Side-chain swaps in a nanobody designed against a bacterial globin

The target was a globin from Betaproteobacteria.

Target sequence: MSNIAQRLGREVIDTVSRQFYAQIRVHPRLAPIFAVVHDWPQHEAHISHFWWTVLGGDAYLDNQYNVARKHLDIGVTPALVDEWLALFEPVVRQHVVSPDADEWLRKARMIGQSIALMNTPLD

Starting nanobody, numbered sequentially along the chain: QLQLVESGGGLVQAGGSMRLSCAASGSLPTFIMGWHRQAPGKQRELVAAILFGFLYYDDSVKGRFTISRDNTKNTVYLQMNSLKVEDTAVYYCARVVDDGGKVKAYWGQGTQVTVSS

In silico complex, binder last:
């Protein structure tokens, strides 16, 4: 059985990543968080690779180190996760049909919520 | 439910080494495994994590601490080398998991690490 990454292909995932970060760069609350990004094509390539692996694809970049660092460095809160997903969801649905879009968005929500919980640990 | 139990803490001289272990009871899909620490009078801070397969280290421990896991033992480790007095803290392991369709964080009870000069 094929995975989502194989069904969509790298071109679709790259397009989603590129369009999403184009919107991030002009977003009033999210853009400042990403001010540390100096090389947008490099950042977008690593994000595309991240999604590729999340969606079941085999890794094709040597080092995924910087992606994890950037996610933690942006100080994700639960409120920021909601805003981030509100921007991400329309982009995904523009390029990907259900049920694959639904599953990608479910994973994205779980990832965002997980990072927020690690940044704001609760007993 | 998931229970996390830390072990390996104690007293060590500055410049020494120590390995912390965190064993988990139960098997839930895990998104993040990590170690936090809390020094007296300070806020709990993230020290190291495995985030969806990616590694994170706080700048204060980079190059000295190594996080790793053994999936067959359902255990996460923190190898701490070149320890400094400022590493003195209670160390907590944490996991963020898919628990019945919900994202939940589970914490251990903590283990004291004391670095003496």
């Amino acid at each position: 059985m094929s995975n989502i990454a194989q069904r969509l292909g790298r071109e679709v995932i790259d397009t989603v990543s590129r369009q999403f970060y184009a919107q991030i760069r002009v977003h009033p609350r999210l853009a400042p968080i990403f001010a540390v990004v100096h090389d947008w094509p490099q950042h977008e390539a690593h994000i595309s690779h991240f999604w590729w692996t999340v969606l079941g694809g085999d890794a094709y970049l040597d080092n995924q180190y910087n992606v994890a660092r950037k996610h933690l460095d942006i100080g994700v809160t639960p409120a920021l996760v909601d805003e981030w997903l509100a921007l991400f969801e329309p982009v995904v649905r523009q390029h990907v049909v259900s049920p694959d879009a639904d599953e990608w968005l479910r994973k994205a929500r779980m990832i965002g919520q997980s990072i927020a919980l690690m940044n704001t640990p609760l007993d | 439910q998931l229970q996390l139990v830390e072990s390996g803490g104690g007293l060590v001289q500055a410049g020494g080494s120590m390995r912390l272990s965190c064993a988990a009871s139960g098997s839930l899909p895990t998104f993040i495994m990590g170690w936090h620490r809390q020094a007296p009078g300070k806020q709990r801070e993230l020290v190291a994590a495995i985030l969806f397969g990616f590694l994170y280290y706080d700048d204060s421990v980079k190059g000295r601490f190594t996080i790793s896991r053994d999936n067959t033992k359902n255990t996460v480790y923190l190898q701490m080398n070149s320890l400094k007095v400022e590493d003195t803290a209670v160390y907590y392991c944490a996991r963020v998991v898919d628990d019945g369709g919900k994202v939940k964080a589970y914490w251990g009870q903590g283990t004291q690490v004391t670095v003496s000069s």

All structures and effects of sequence changes described here were inferred from computed predictions, not measured.

The first candidate swapped the nanobody's Thr30 to Ser and Ile32 to Phe, both in CDR1, and ranked about level with the start. Neither side chain at position 30 held a steady contact. Ile32 had rested against target Ser114 and Met118, whereas the bulkier Phe kept only Met118 in a shifted pose. The starting design remained the running best.

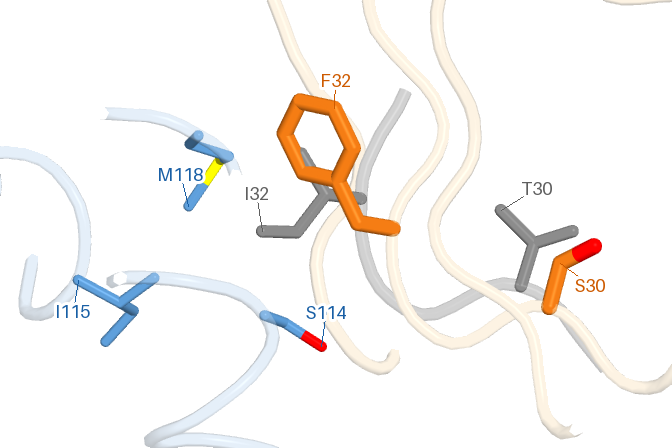
Ile32 to Phe and Thr30 to Ser near target Ser114, Ile115 and Met118, with old side chains gray, new ones orange and target residues blue. Here and below, any dashes link polar atoms that lie close in one sampled model; the discussion ignores those that don't recur across predictions.

Swapping Tyr56 to Thr in CDR2 and Val96 to Lys in CDR3 made little difference to the ranking. Both positions traded packing for hydrogen bonds: position 56 left target Arg69 and Leu72 to bond with Asn66, and position 96 left target Leu117 and Met118 to bond with Ser114. The nanobody shifted, and gains and losses may have balanced.

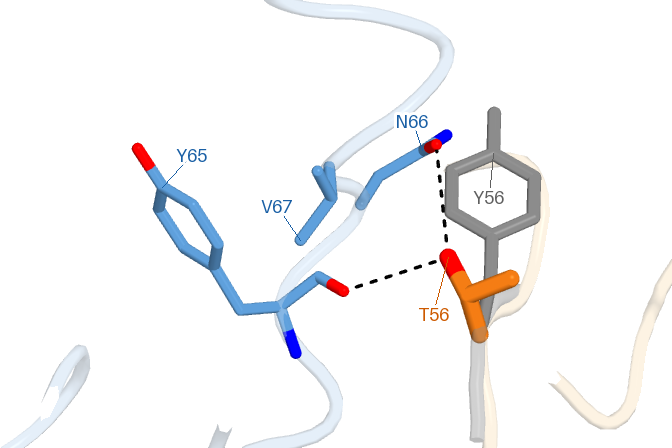
Tyr56 to Thr beside target Tyr65, Asn66 and Val67, with the old binder overlaid on the new pose.

Asp98 to Gly, in CDR3, also left the ranking essentially unchanged. Removing the side chain erased its contact with target Met110, which suggested that this contact contributed little.

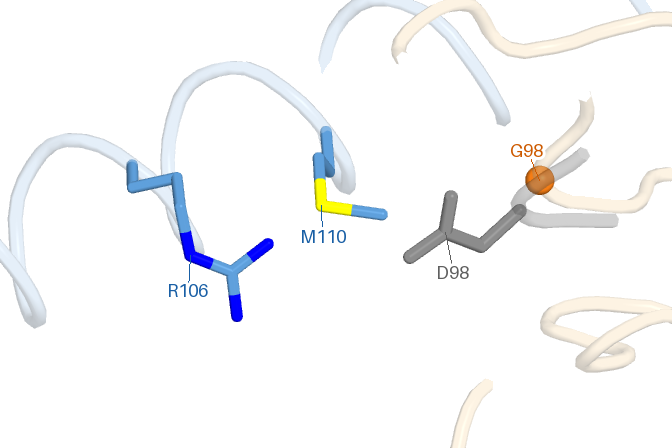
Asp98 to Gly near target Arg106 and Met110.

A candidate combining Phe54 to Val in CDR2 with Val103 to Asp in CDR3 ranked far worse and could not be placed reliably on the globin. Phe54 had touched target Phe50, while Val103 had nestled among target Met110, Gln113, Ser114 and Leu117. Burying a carboxylate on that partly nonpolar helix face was probably costly, although losing the aromatic ring may also have mattered.

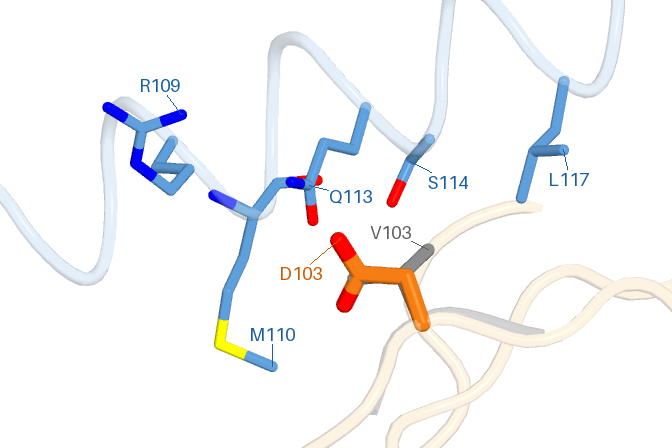
Val103 to Asp, overlaid on the earlier pose, among target Met110, Gln113, Ser114 and Leu117.

With Tyr56 to Glu alone, the design ranked about the same as the running best. In place of the ring's packing against target Arg69 and Leu72, Glu accepted hydrogen bonds from the backbone of target Val67, Ala68 and Arg69. The pose moved, and framework His36 lost its hydrogen bond to target Met118, perhaps offsetting the gain.

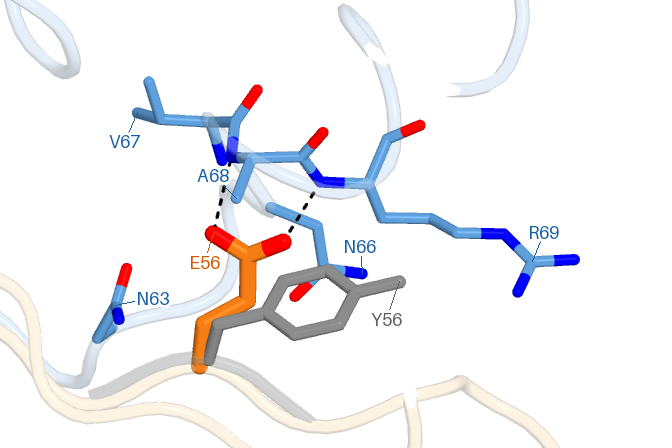
Tyr56 to Glu near target Asn66, Val67, Ala68 and Arg69, with the old binder overlaid on the new pose.

Ile32 to Val together with Asp98 to Phe ranked lower. The first swap shortened a side chain lying against target Ser114 and Met118, and the second put a large ring where Asp had met target Met110. No dependable pose emerged to show which was responsible.

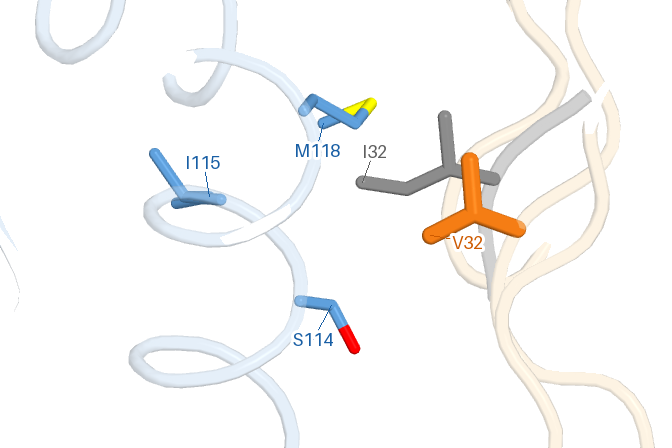
Ile32 to Val near target Ser114, Ile115 and Met118.

Phe52 to Ser in CDR2, paired with Val103 to Phe, was predicted to destabilize the complex severely, and its placement was uncertain. Ser removed the ring that had covered target Ile111 and Ser114, while Phe may have been too large for the space Val103 occupied. No swap had yet been carried forward.

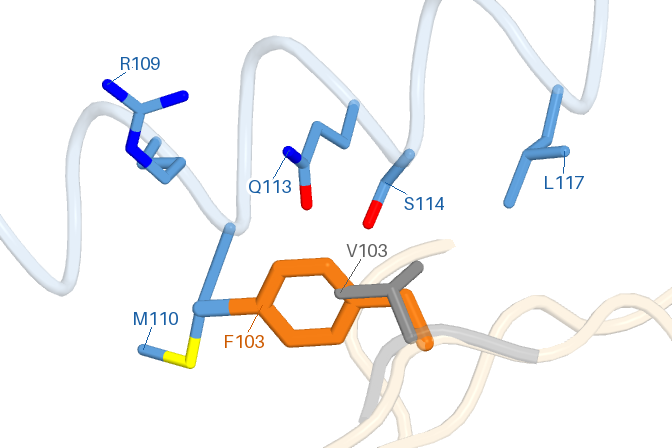
Val103 to Phe among target Met110, Gln113, Ser114 and Leu117.

The next candidate changed Phe31 to Thr in CDR1 and Ala105 to Met in CDR3, and it ranked higher. Thr preserved the contact with target Met110 and added a hydrogen bond to target Ser114. Ala105 had reached only target Leu117, but the longer, nonpolar Met also reached Met118. Either gain could have explained the result, and both swaps entered the running best.

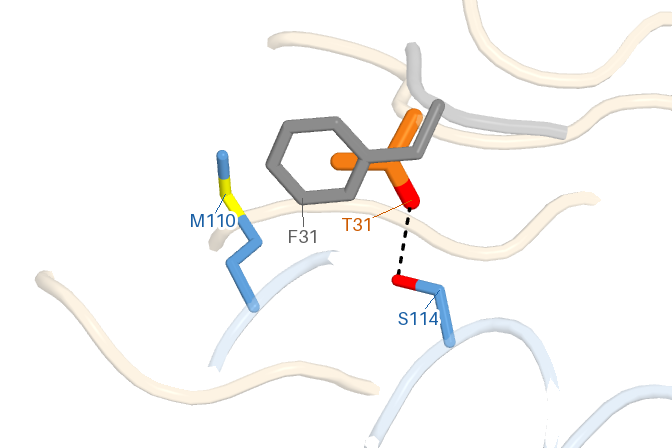
Phe31 to Thr beside target Met110 and Ser114.

On that background, Leu51 to Ala and Phe52 to His, both in CDR2, ranked better again. Ala gave up Leu's contacts with target Ala68 and Ile115. Whereas Phe52 had leaned on target Ile111, His lay against target Thr53 and Val54, hydrogen bonding to the former and to the backbone of the latter. A ring able both to pack and to bond plausibly suited this site, and the smaller Ala may have let the loop settle differently. Both swaps were kept.

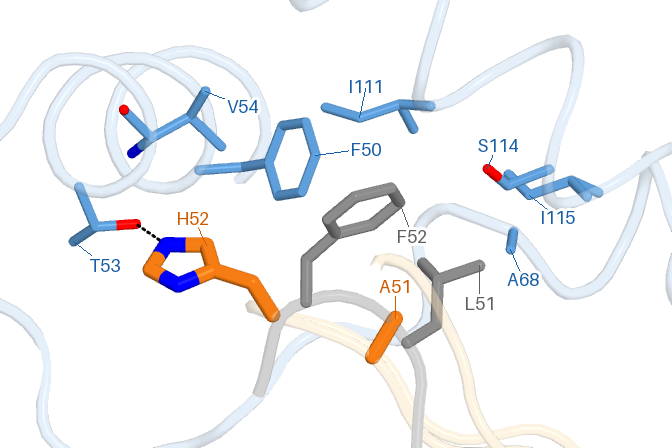
Leu51 to Ala and Phe52 to His with target Thr53, Val54, Ala68, Ile111 and Ile115.

Ile32 to Asn, combined with Lys102 to Tyr in CDR3, ranked far below the new running best and yielded no trustworthy pose. Lys102 had made no lasting contact, whereas Ile32 had packed against target Ser114 and Met118. A polar amide beside that methionine was therefore the likelier cause, though it was not tested alone.

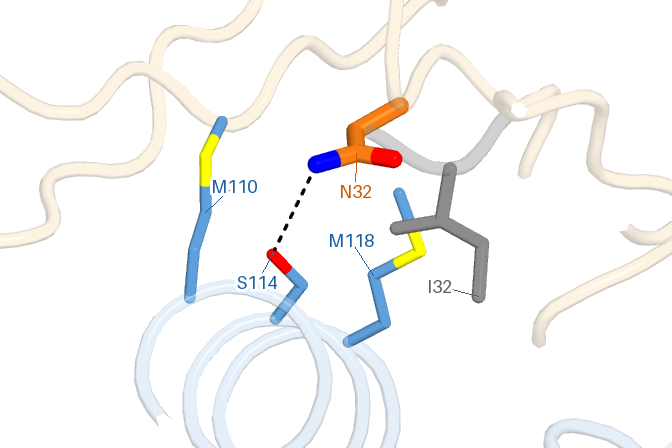
Ile32 to Asn near target Met110, Ser114 and Met118.

The neighboring CDR2 swaps Phe54 to Ile and Leu55 to Glu ranked worse. Position 55 kept its hydrogen bond to target Asn66, which used the nanobody's backbone. Position 54 still touched target Ala68 but exchanged Ile115 for Phe50, and the nanobody's His52 lost its hold on target Thr53. The cost may thus have arisen partly at a residue that had not been swapped.

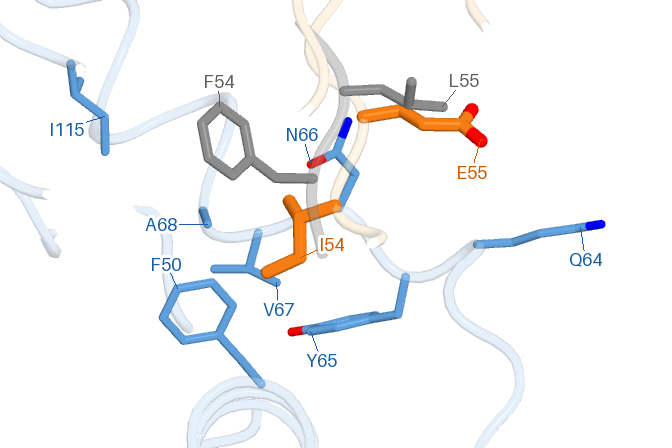
Phe54 to Ile and Leu55 to Glu with target Phe50, Asn66, Ala68 and Ile115.

Gly34 to Asp in CDR1, with Met105 to Glu, was predicted to destabilize the complex greatly. Gly34 had just grazed target Met118, and Met105 had covered target Leu117 and Met118. Both swaps brought negative charge toward a nonpolar patch, a plausible penalty, but the modelled arrangement was too uncertain to show new contacts.

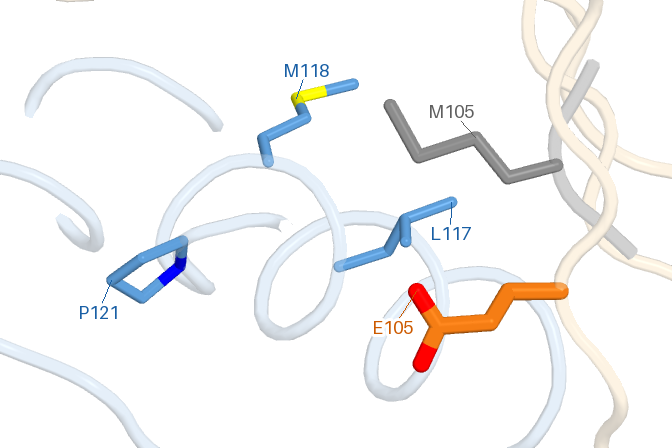
Met105 to Glu near target Leu117, Met118 and Pro121.

A candidate carrying Thr31 to Lys and Phe54 to Leu roughly tied with the running best and was not kept. Lys touched target Met110 but lost the hydrogen bond to Ser114 and approached the like charge of target Lys107. Leu moved from target Ala68 and Ile115 to Ile47, Phe50 and Tyr65. This new hydrophobic packing may have compensated, or the hydrogen bond may have mattered little.

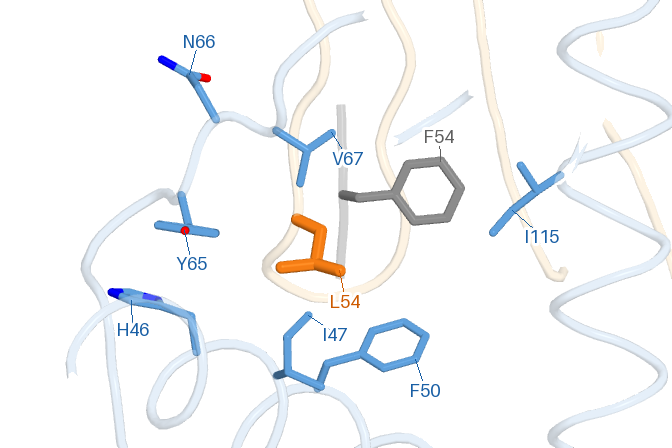
Phe54 to Leu among target Ile47, Phe50, Tyr65 and Ile115.

Gly53 to Phe in CDR2 and Gly101 to Asn in CDR3 together ranked much lower. Position 101 only brushed target Met110 before and after. Gly53 had scarcely met the globin, and the new ring packed against target Phe50 and Val54, but the adjacent His52 lost its hydrogen bond to target Thr53. These contacts hardly explained so large a drop, and the loops may have needed glycine's small size or backbone freedom.

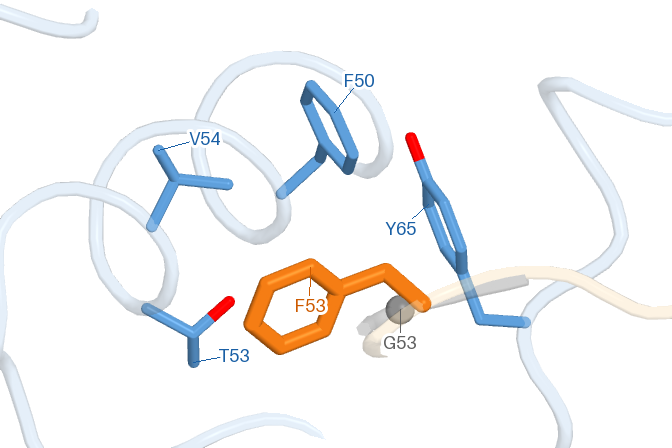
Gly53 to Phe near target Phe50, Thr53, Val54 and Tyr65.

The single swap Met105 to Lys was predicted to stabilize the complex. Lys gave up target Met118, kept Leu117 and reached the globin's terminal Asp123, while forming hydrogen bonds to the backbone of target Leu117, Thr120 and Leu122. Carbonyl groups at the C-terminal end of a helix often lack partners, so a hydrocarbon stem tipped with a positive hydrogen-bond donor probably suited this site. This candidate became the running best.

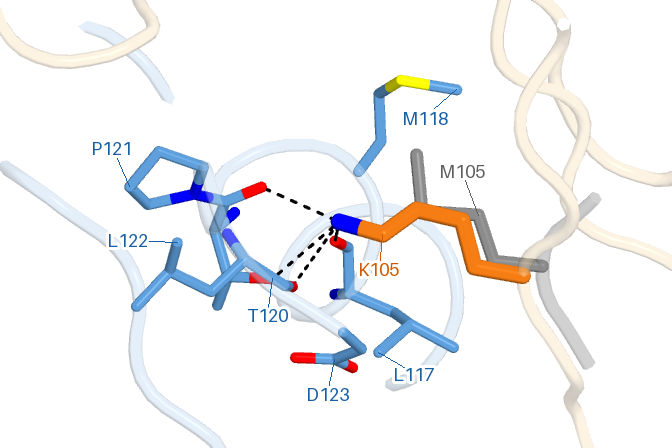
Met105 to Lys with target Leu117, Met118, Thr120, Leu122 and Asp123.

Changing His52 to Phe and Phe54 to His ranked lower. Phe52 settled against target Ile111, Ser114 and Ile115, forfeiting the hydrogen bonds to target Thr53 and Val54. The more polar His54 left target Ala68 and Ile115 for Asn66. Either loss could have been responsible, and neither swap was retained.

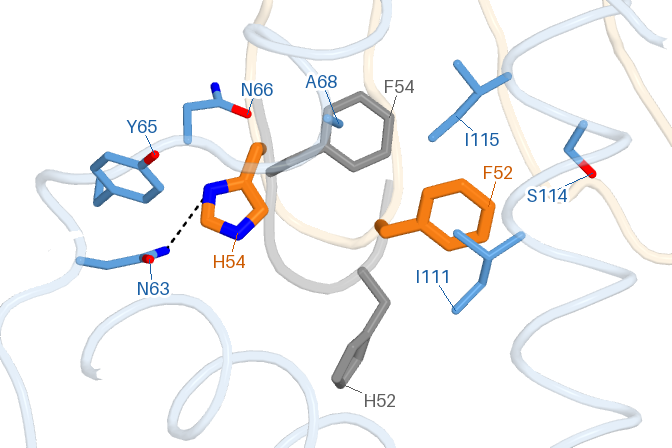
His52 to Phe and Phe54 to His with target Asn66, Ala68, Ile111, Ser114 and Ile115.

The best design overall carried Phe31 to Thr, Leu51 to Ala, Phe52 to His and Ala105 to Lys. It ranked far better than the start, and its interface was predicted with moderate confidence.

Final sequence: QLQLVESGGGLVQAGGSMRLSCAASGSLPTTIMGWHRQAPGKQRELVAAIAHGFLYYDDSVKGRFTISRDNTKNTVYLQMNSLKVEDTAVYYCARVVDDGGKVKKYWGQGTQVTVSS

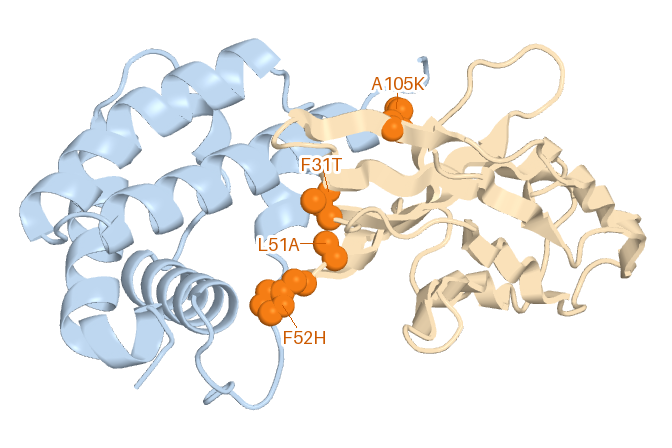
The final complex, with the target pale blue, the binder pale orange and side chains that differ from the start shown as orange spheres.

The predictions favored a binder that covered the target helix from Met110 to Met118 with mostly nonpolar side chains, here Ile32, Val96 and Val103, supported by hydrogen bonds from Thr31 and His36. At the end of that helix they favored a long, positive donor at binder position 105, where Lys gave the only improvement traced to a single swap. In CDR2 they favored Ala51 with a hydrogen-bonding His52, followed by Gly53 and a hydrophobic Phe or Leu at position 54. Binder positions 30, 56 and 96 tolerated the alternatives tried, and position 98 tolerated Gly.

The predictions disfavored candidates with acidic residues at binder positions 34, 103 or 105, large rings at 53 or 103, smaller or polar residues at 32, or a broken hydrogen bond between His52 and target Thr53. Each of these cautions came from paired swaps, so the share of any one residue remained an inference.